Engineer: The target is the sulfur carrier protein ThiS: MARNRTTGRKRAQAAKVGFADPSRDNARMDILLNGEPRSLAPALTVLELLQLEGLADRRVAVEVNAEIVARGRHAEHRLADGDRVEIVHALGGG

The starting nanobody is: QWQLVESGGGLVQAGGSLRLSCTASGFTVSDAEIGWYRQTAGNEREWVAFIDDDGDTFYADSVKGRFTISRDNAKNTVYLQMNSLKPEDTAVYYCAADNSYIDPDKHWGQGTPVTVSS

Co-folded model of the target and the binder:
């Protein structure tokens, strides 16, 4: 009987609160960000994600589903549910 | 319109080196963001290295320290220097350019095959 399955108890309390939260049912988008689950507002762009992460002014590249989204497309590229996103820092910094 | 032509692929022994070239026509490489990608049969294409229009470079973890992307504006060419090659580097290598000012879609070359023998 593995106790590592008890993480569901934390989710059960959040799920009870979630009964009364219709915005969670209608609006959320789930991605993997650098390998970690992240729940975001729907249709968030790559630029908006960088702004939330405090990285909008940094020398980064963004990989979505194994393909780089060019910096010139950050403002227009909308993330989708299930996207795998990696934020990659420049080598050497310039 | 504009085109990308990859070259420099071939057969090489593990531990060897190759230099891939991606020559552009119809646009200036320094105005674009350009990347190298690779693909094996049955798998999705994965990025390898990327150079933005400011000249900053980025690498996938699997190639960092072994591969170097560079740009020669006089030849309108982007290079991928591949050192310390491993059999798992075997793939078709593509370059792709992104110039969202002109075209919302990414532009791809035809690919150049690389085989690394053990």
């Amino acid at each position: 009987m593995a106790r590592n399955r008890t993480t569901g108890r934390k989710r059960a309390q959040a799920a009870k609160v979630g009964f009364a939260d219709p915005s969670r049912d209608n609006a959320r988008m789930d991605i993997l960000l650098n390998g970690e689950p992240r729940s975001l507002a729907p249709a968030l762009t790559v630029l908006e994600l960088l702004q939330l992460e405090g990285l909008a002014d940094r020398r980064v590249a963004v990989e979505v589903n194994a393909e780089i989204v060019a910096r010139g497309r950050h403002a227009e590229h909308r993330l989708a549910d299930g996207d795998r996103v990696e934020i990659v820092h420049a080598l050497g910094g310039g | 319109q504009w085109q990308l032509v990859e070259s420099g692929g071939g057969l090489v022994q593990a531990g060897g080196s190759l230099r891939l070239s991606c020559t552009a026509s119809g646009f200036t490489v320094s105005d674009a963001e350009i990347g190298w990608y690779r693909q094996t049969a049955g798998n999705e294409r994965e990025w390898v290295a990327f150079i933005d229009d400011d000249g900053d470079t980025f690498y996938a973890d699997s190639v960092k320290g072994r591969f170097t992307i560079s740009r020669d504006n006089a030849k309108n060419t982007v290079y991928l220097q591949m050192n310390s090659l491993k059999p798992e580097d075997t793939a078709v290598y593509y370059c792709a350019a992104d110039n969202s000012y002109i075209d919302p879609d990414k532009h791809w070359g035809q690919g150049t095959p690389v085989t690394v023998s053990s």

Analyst: All structures and outcomes here are computed predictions, untested by experiment.

Engineer: What does D52→W/D98→F do to the binder?

Analyst: It is predicted to destabilize the complex. The binder's D52 in CDR2 and D98 in CDR3 give up salt bridges to target R71 and R73, respectively. W52 lies against target R59, V60, A61 and R71, and F98 against I68 through A70, but this packing apparently does not repay the lost charge pairing.

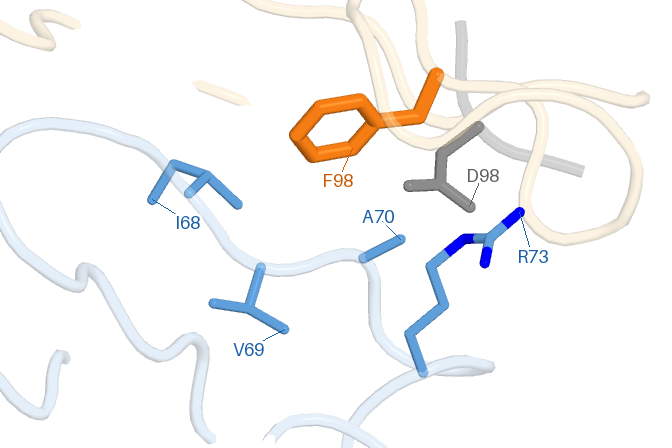
D98→F beside target I68, V69, A70 and R73, with the old side chain gray, the new one orange and target residues blue. Here and below, any dashes link polar atoms that lie close in one sampled model; the description keeps to bonds found in a majority of the models.

Engineer: And D52→I/D98→P, at the same positions?

Analyst: That is computed to be strongly unfavorable. No reliable binding pose emerges, so any explanation is an inference. Neither side chain can pair with the target's arginines, and proline may also distort CDR3.

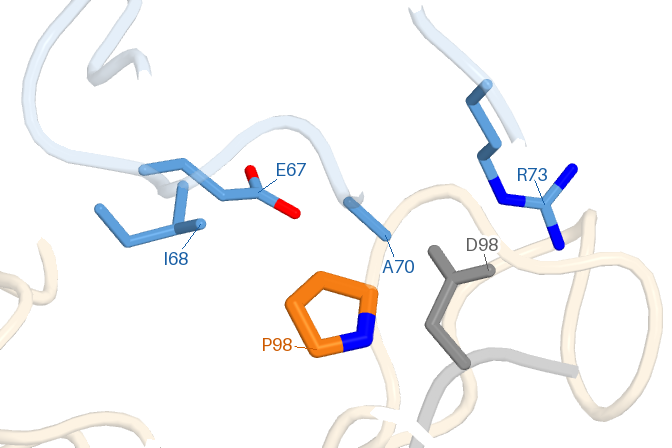
D98→P laid onto the earlier pose, near target E67, I68, A70 and R73.

Engineer: How does D52→W/D56→Y/S100→T fare?

Analyst: It is predicted to be neutral, so the start remains the running best. W52 again trades its salt bridge for packing. Y56 hydrogen-bonds to target R59 in place of a salt bridge and still touches A90, while binder position 100 shifts from target R73 to G72. Gains and losses may cancel.

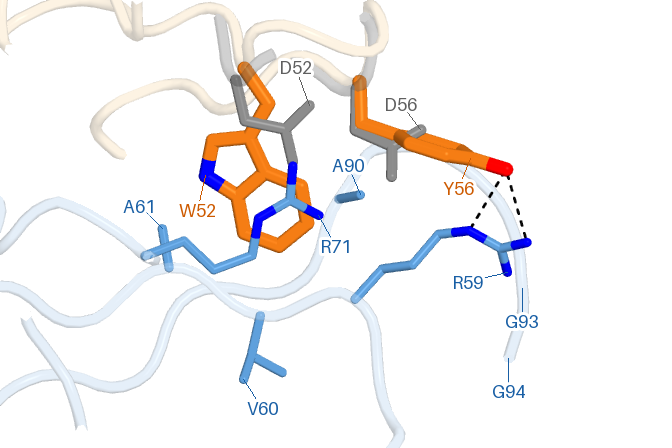
D56→Y and D52→W with target R59, V60, R71 and A90.

Engineer: What about E33→Q/F58→M/D98→E?

Analyst: This mutant is expected to hurt badly, and it cannot be placed with confidence. In the running best, E33 in CDR1 hydrogen-bonds to the backbone of target R71 and G72, while F58 in CDR2 covers target R59 through A61 and V88 through A90. Losing that broad aromatic face could be costly, though no replacement is isolated.

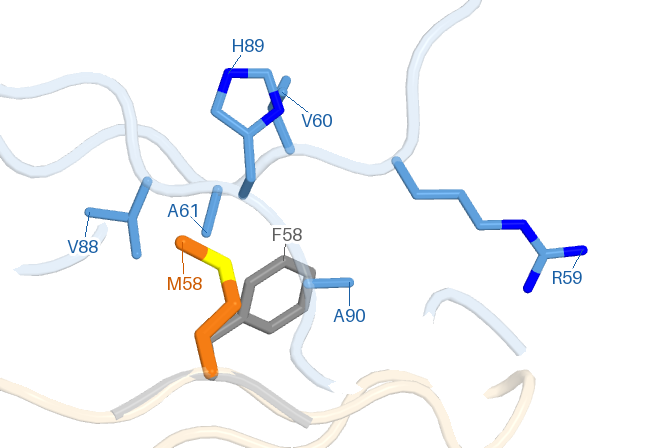
F58→M superimposed on the earlier pose, among target R59 through A61 and V88 through A90.

Engineer: What comes of D56→F/N99→I?

Analyst: It is computed to be strongly favorable and becomes the running best. F56 rests against target R59 and A90, and the binder's D52 and D54 take over the charge pairing with R59. An arginine can accommodate a ring alongside it and acids at its tip, which may explain the gain despite binder K106 losing its salt bridge to target E67. I99 makes no lasting target contact, but could contribute indirectly.

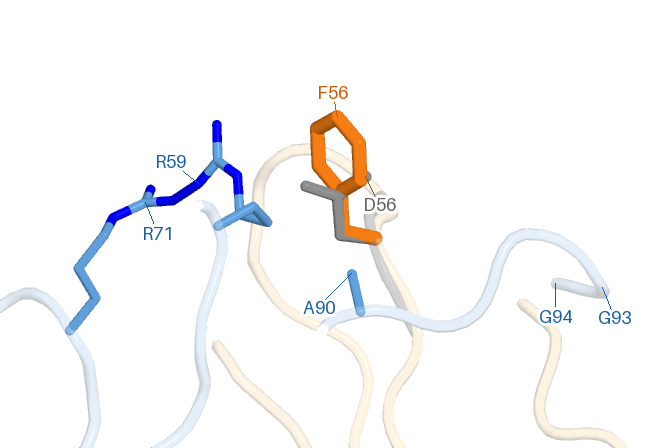
D56→F near target R59, R71 and A90.

Engineer: Building on that, what does T57→F/I99→G do?

Analyst: It is predicted to be highly deleterious. F57 keeps threonine's backbone hydrogen bond to target L91, adds another to G92 and lies along L91 through G93, while binder E33 loses its bond to G72. These contacts do not explain so large a setback. Glycine at 99 might make CDR3 too flexible.

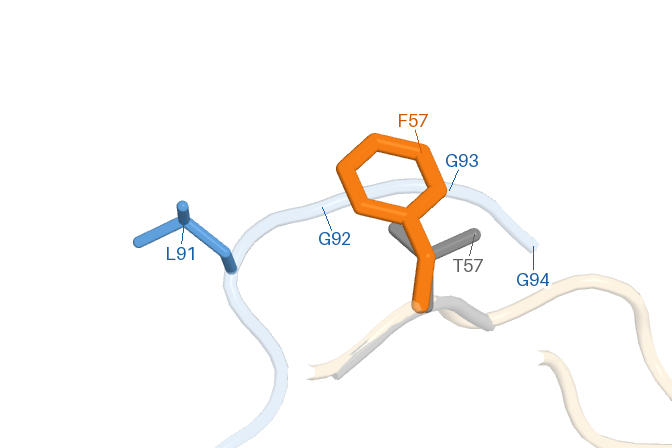
T57→F beside target L91 through G94.

Engineer: How about D54→Y/P104→L?

Analyst: The pair is predicted to destabilize the complex greatly, leaving no trustworthy pose. Tyrosine cannot reproduce D54's salt bridges to target R59 and R71. P104 bonds to target R73 through its backbone, and its rigid ring may help position that part of CDR3.

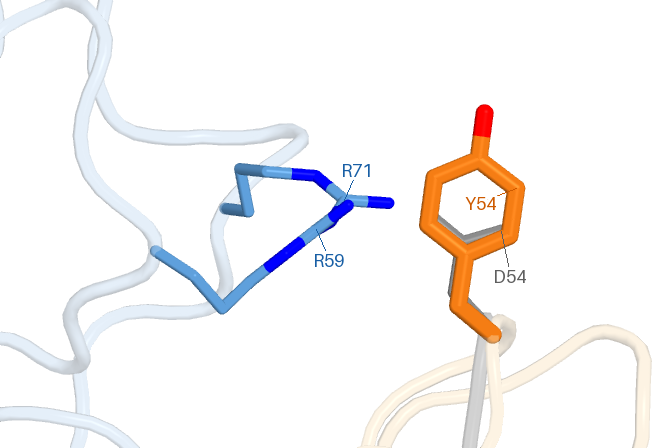
D54→Y overlaid on the earlier pose, with target R59 and R71.

Engineer: And D52→F/D105→S/K106→G?

Analyst: That is computed to be very unfavorable, and its geometry is uncertain. It removes D52's charge from beside target R59 and R71. D105 has no persistent target partner, but K106 hydrogen-bonds to the backbone of target I68, so the damage could come from either loop.

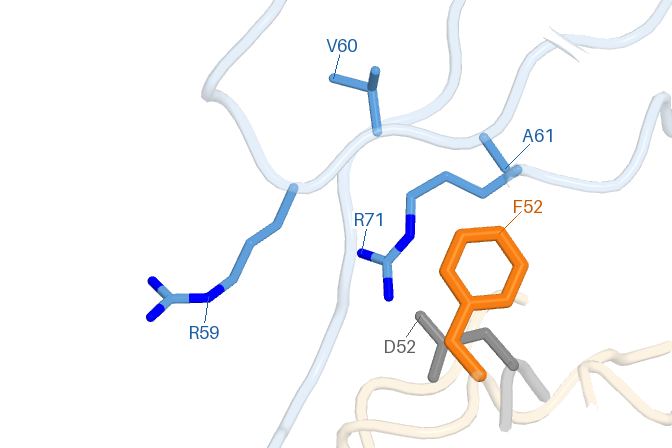
D52→F with target R59, V60, A61 and R71.

Engineer: What happens with F56→E/T57→N?

Analyst: It is expected to hurt considerably. E56 forms a salt bridge with target R59, but the binder's D52 and D54 lose theirs to that residue. N57 preserves the backbone bond to target L91. An acid at 56 seems to compete with its neighbors, whereas phenylalanine complements them.

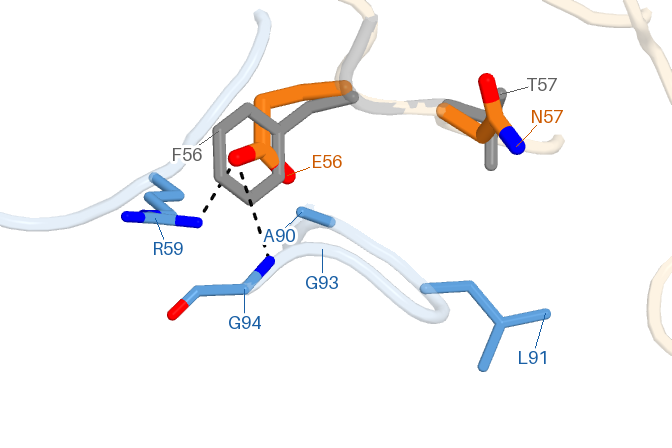
F56→E and T57→N near target R59, A90 and L91.

Engineer: What is the prediction for D52→W/T57→I?

Analyst: It is predicted to be deleterious. W52 touches target R59, V60 and R71 but cannot pair with their charges where D52 pairs with the arginines, and binder D54 also lets go of R59. I57 retains the backbone bond to target L91, so the disrupted acid cluster is the likelier cause.

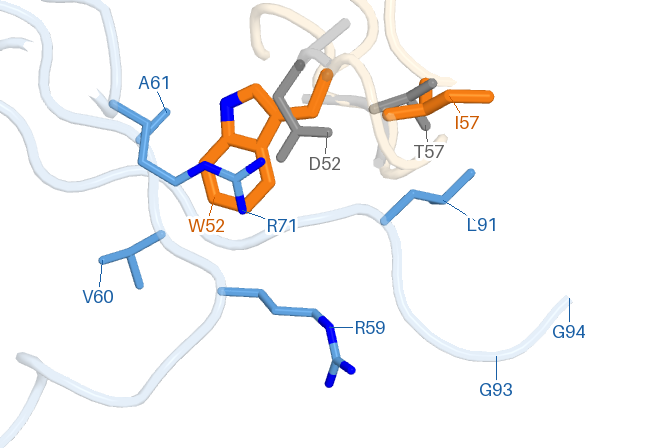
D52→W and T57→I with target R59, V60, R71 and L91.

Engineer: Where does E33→L/K106→N land?

Analyst: It is computed to be markedly unfavorable, with no dependable pose. Leucine's side chain cannot accept the hydrogen bonds that E33 takes from the target backbone at R71 and G72. Shortening K106 may also disturb its bond to target I68.

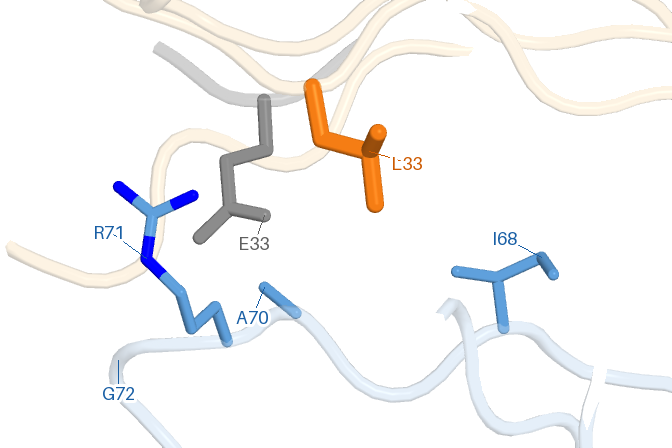
E33→L beside target I68, A70, R71 and G72.

Engineer: What about D52→N/F56→D/D98→E?

Analyst: This mutant is predicted to destabilize the complex. Uncharged N52 only grazes target R71, and D56 pairs with target R59 while binder D54 loses it. E98 touches target A70 just as aspartate does, which suggests the cost lies in CDR2.

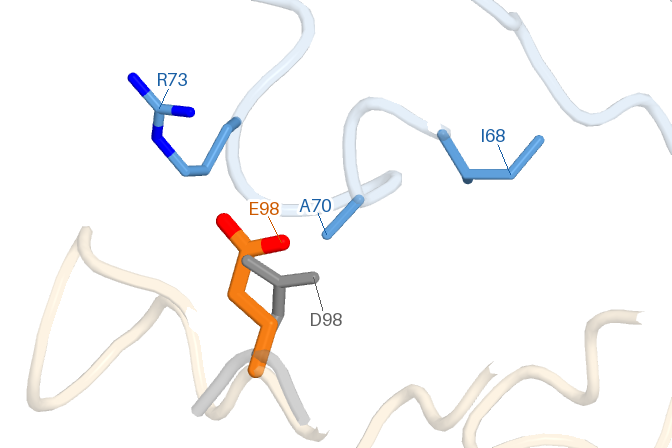
D98→E near target I68, A70 and R73.

Engineer: How does T57→F/Y101→N/I102→S come out?

Analyst: It is expected to help, and all three replacements enter the running best. F57 again lies along target L91 through G93 and adds a backbone bond to G92, while binder G55 bonds to the backbone of target G94. Glycines leave their backbone exposed, which may suit a flat ring. N101 gains contact with target G72, and S102, like the isoleucine before it, has no regular partner. Since F57 makes the same contacts in T57→F/I99→G, the differing CDR3 replacements probably separate the outcomes.

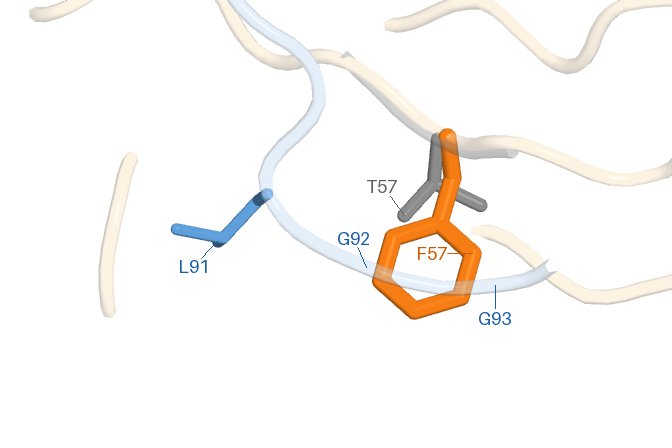
T57→F beside target L91, G92 and G93, with the old binder laid onto the new pose.

Engineer: From there, what does F56→D/F57→I/N101→Y do?

Analyst: It is predicted to be strongly deleterious. Without the rings, these CDR2 positions lose contact with target G92 through G94. D56 pairs with target R59 as binder D52 loses that bridge, and Y101 only brushes target G72 and R73. Releasing the target's tail plausibly accounts for much of the loss.

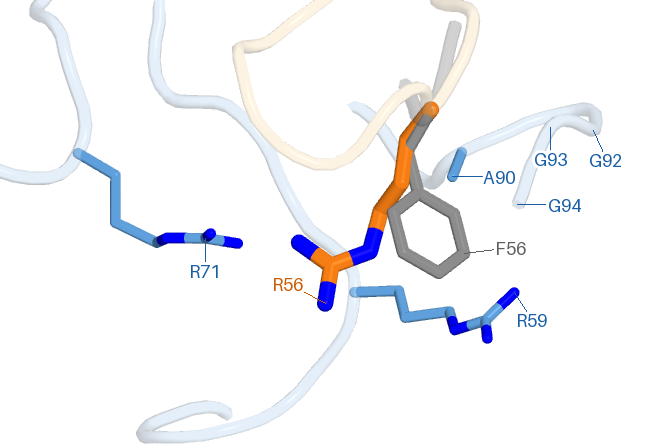
F56→R, a separate replacement, near target R59, R71, A90 and G92 through G94.

Engineer: And E33→D/F56→R/I99→V, on the same running best?

Analyst: It is expected to hurt severely, and no convincing pose emerges. R56 would put a positive charge beside target R59, where phenylalanine fits without repulsion. The shorter D33 may fall short of the target backbone at R71, while I99 has no stable target contact to lose.

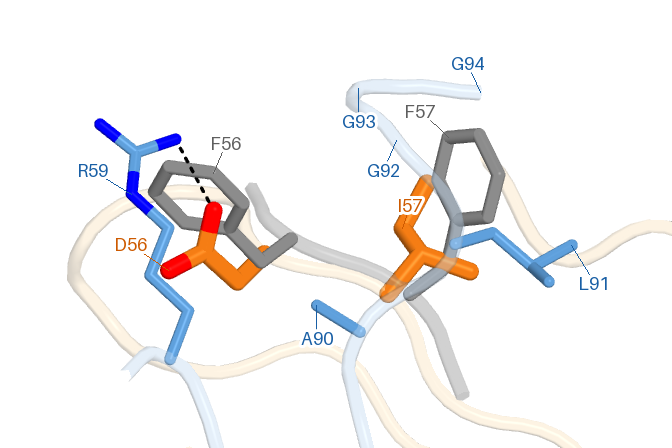
The separate F56→D and F57→I replacements with target R59 and A90 through G94.

Engineer: What follows from D54→S/F56→M?

Analyst: It is computed to be highly unfavorable. S54 scarcely reaches target R59 and R71, where aspartate forms salt bridges. M56 still touches target R59 and A90 but no longer G93 or G94. Both the missing charge and the missing ring may matter.

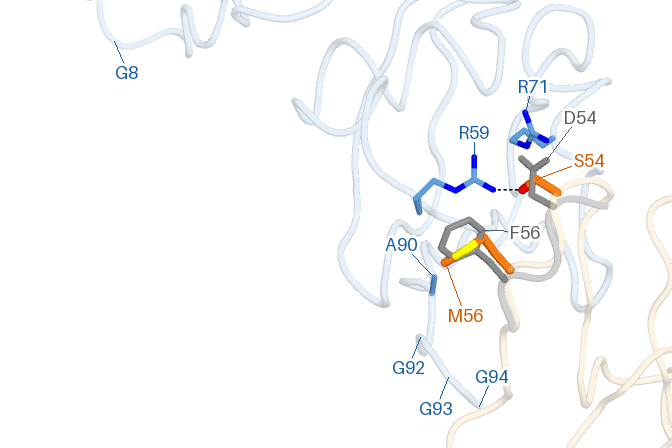
F56→M and D54→S with target R59, R71, A90, G93 and G94.

Engineer: How about F56→D/F57→I/D98→E?

Analyst: That is predicted to destabilize the complex substantially. E98 gains a salt bridge to target R73, but D56 and I57 give up the contacts with target G92 through G94, and binder D52 loses its bridge to R59. The new CDR3 pairing apparently cannot offset the CDR2 losses.

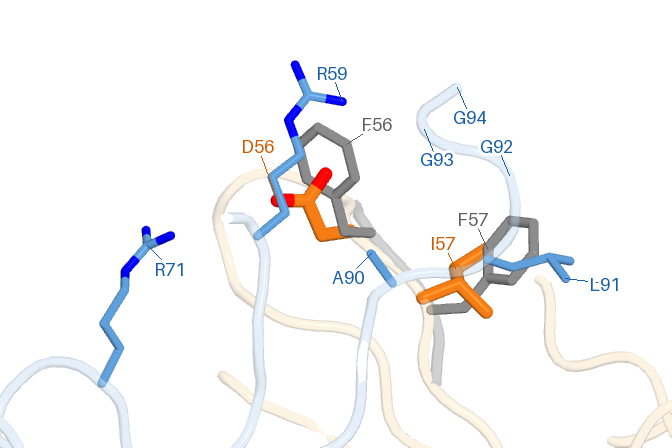
F56→D and F57→I beside target R59, R71 and A90 through G94.

Engineer: And E33→L/F57→S/K106→N?

Analyst: It is expected to hurt greatly, and its placement is unresolved. Serine lacks the surface that F57 lays against target L91 through G93. However, E33→L/K106→N is already very unfavorable in an earlier background, so serine's share is unclear.

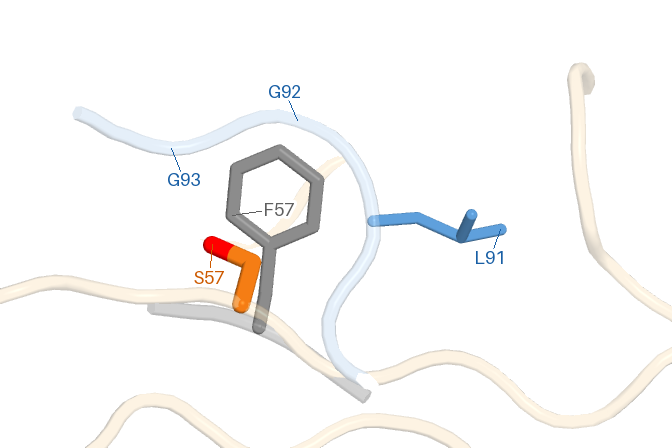
F57→S near target L91, G92 and G93.

Engineer: What does F50→M/N101→T do?

Analyst: It is predicted to be beneficial and becomes the running best. In CDR2, M50 only skims target A61 and I68, which F50 rests against. Position 101 exchanges contact with target G72 for a hydrogen bond from its backbone to R73, and binder K106 regains its salt bridge to target E67. CDR3 may sit better, but neither replacement can be credited alone.

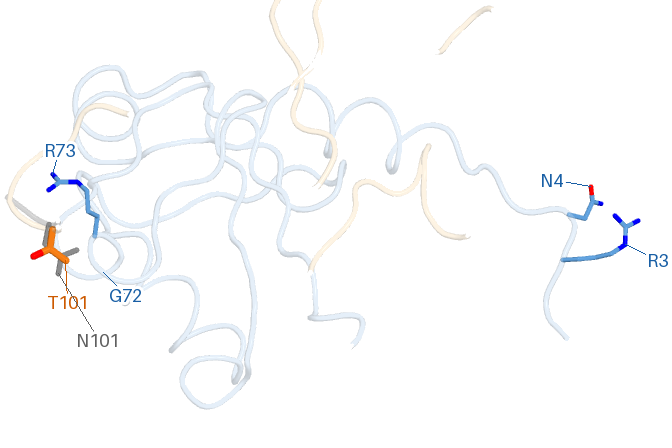
N101→T with target R3, N4, G72 and R73.

Engineer: Which design is best overall?

Analyst: The one carrying F50→M/D56→F/T57→F/N99→I/Y101→T/I102→S, which is computed to be far more favorable than the start. Its sequence is: QWQLVESGGGLVQAGGSLRLSCTASGFTVSDAEIGWYRQTAGNEREWVAMIDDDGFFFYADSVKGRFTISRDNAKNTVYLQMNSLKPEDTAVYYCAADISTSDPDKHWGQGTPVTVSS

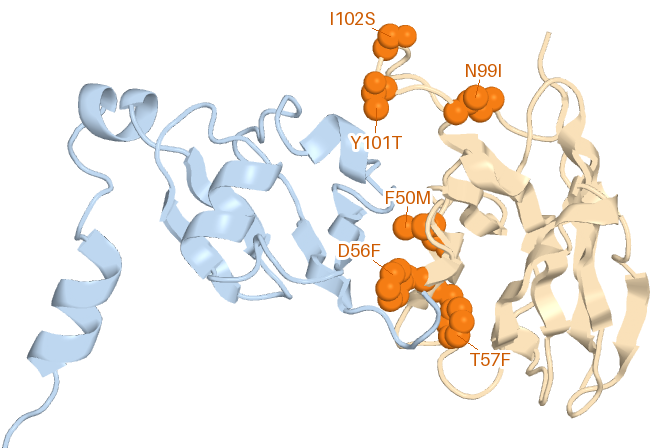
The whole final complex, with the target pale blue, the binder pale orange and side chains that differ from the start as orange spheres.

Engineer: What does this target want from a binder?

Analyst: The predictions favor a CDR2 that combines acids with aromatic rings. Binder D52 and D54 pair with target R59 and R71, and D53 joins at R71. F58 covers the target's strands around A61 and V88, while F56 and F57 follow its glycine-rich tail, supported by backbone bonds from G55 and F57.

Elsewhere, the favored design keeps E33 bonded to the backbone of target R71, D98 against A70, T101 and P104 at R73, and a positive K106 beside E67. Its unchanged framework sets aromatic Y37 and W47 around target I68 and acidic E44 opposite R84.

The predictions disfavor mutants that put either charge at 56, replace E33 or D54, or introduce glycine or proline at the CDR3 positions tried. Those replacing D52 are neutral at best. Because every mutant combines replacements, these preferences for individual positions remain inferences.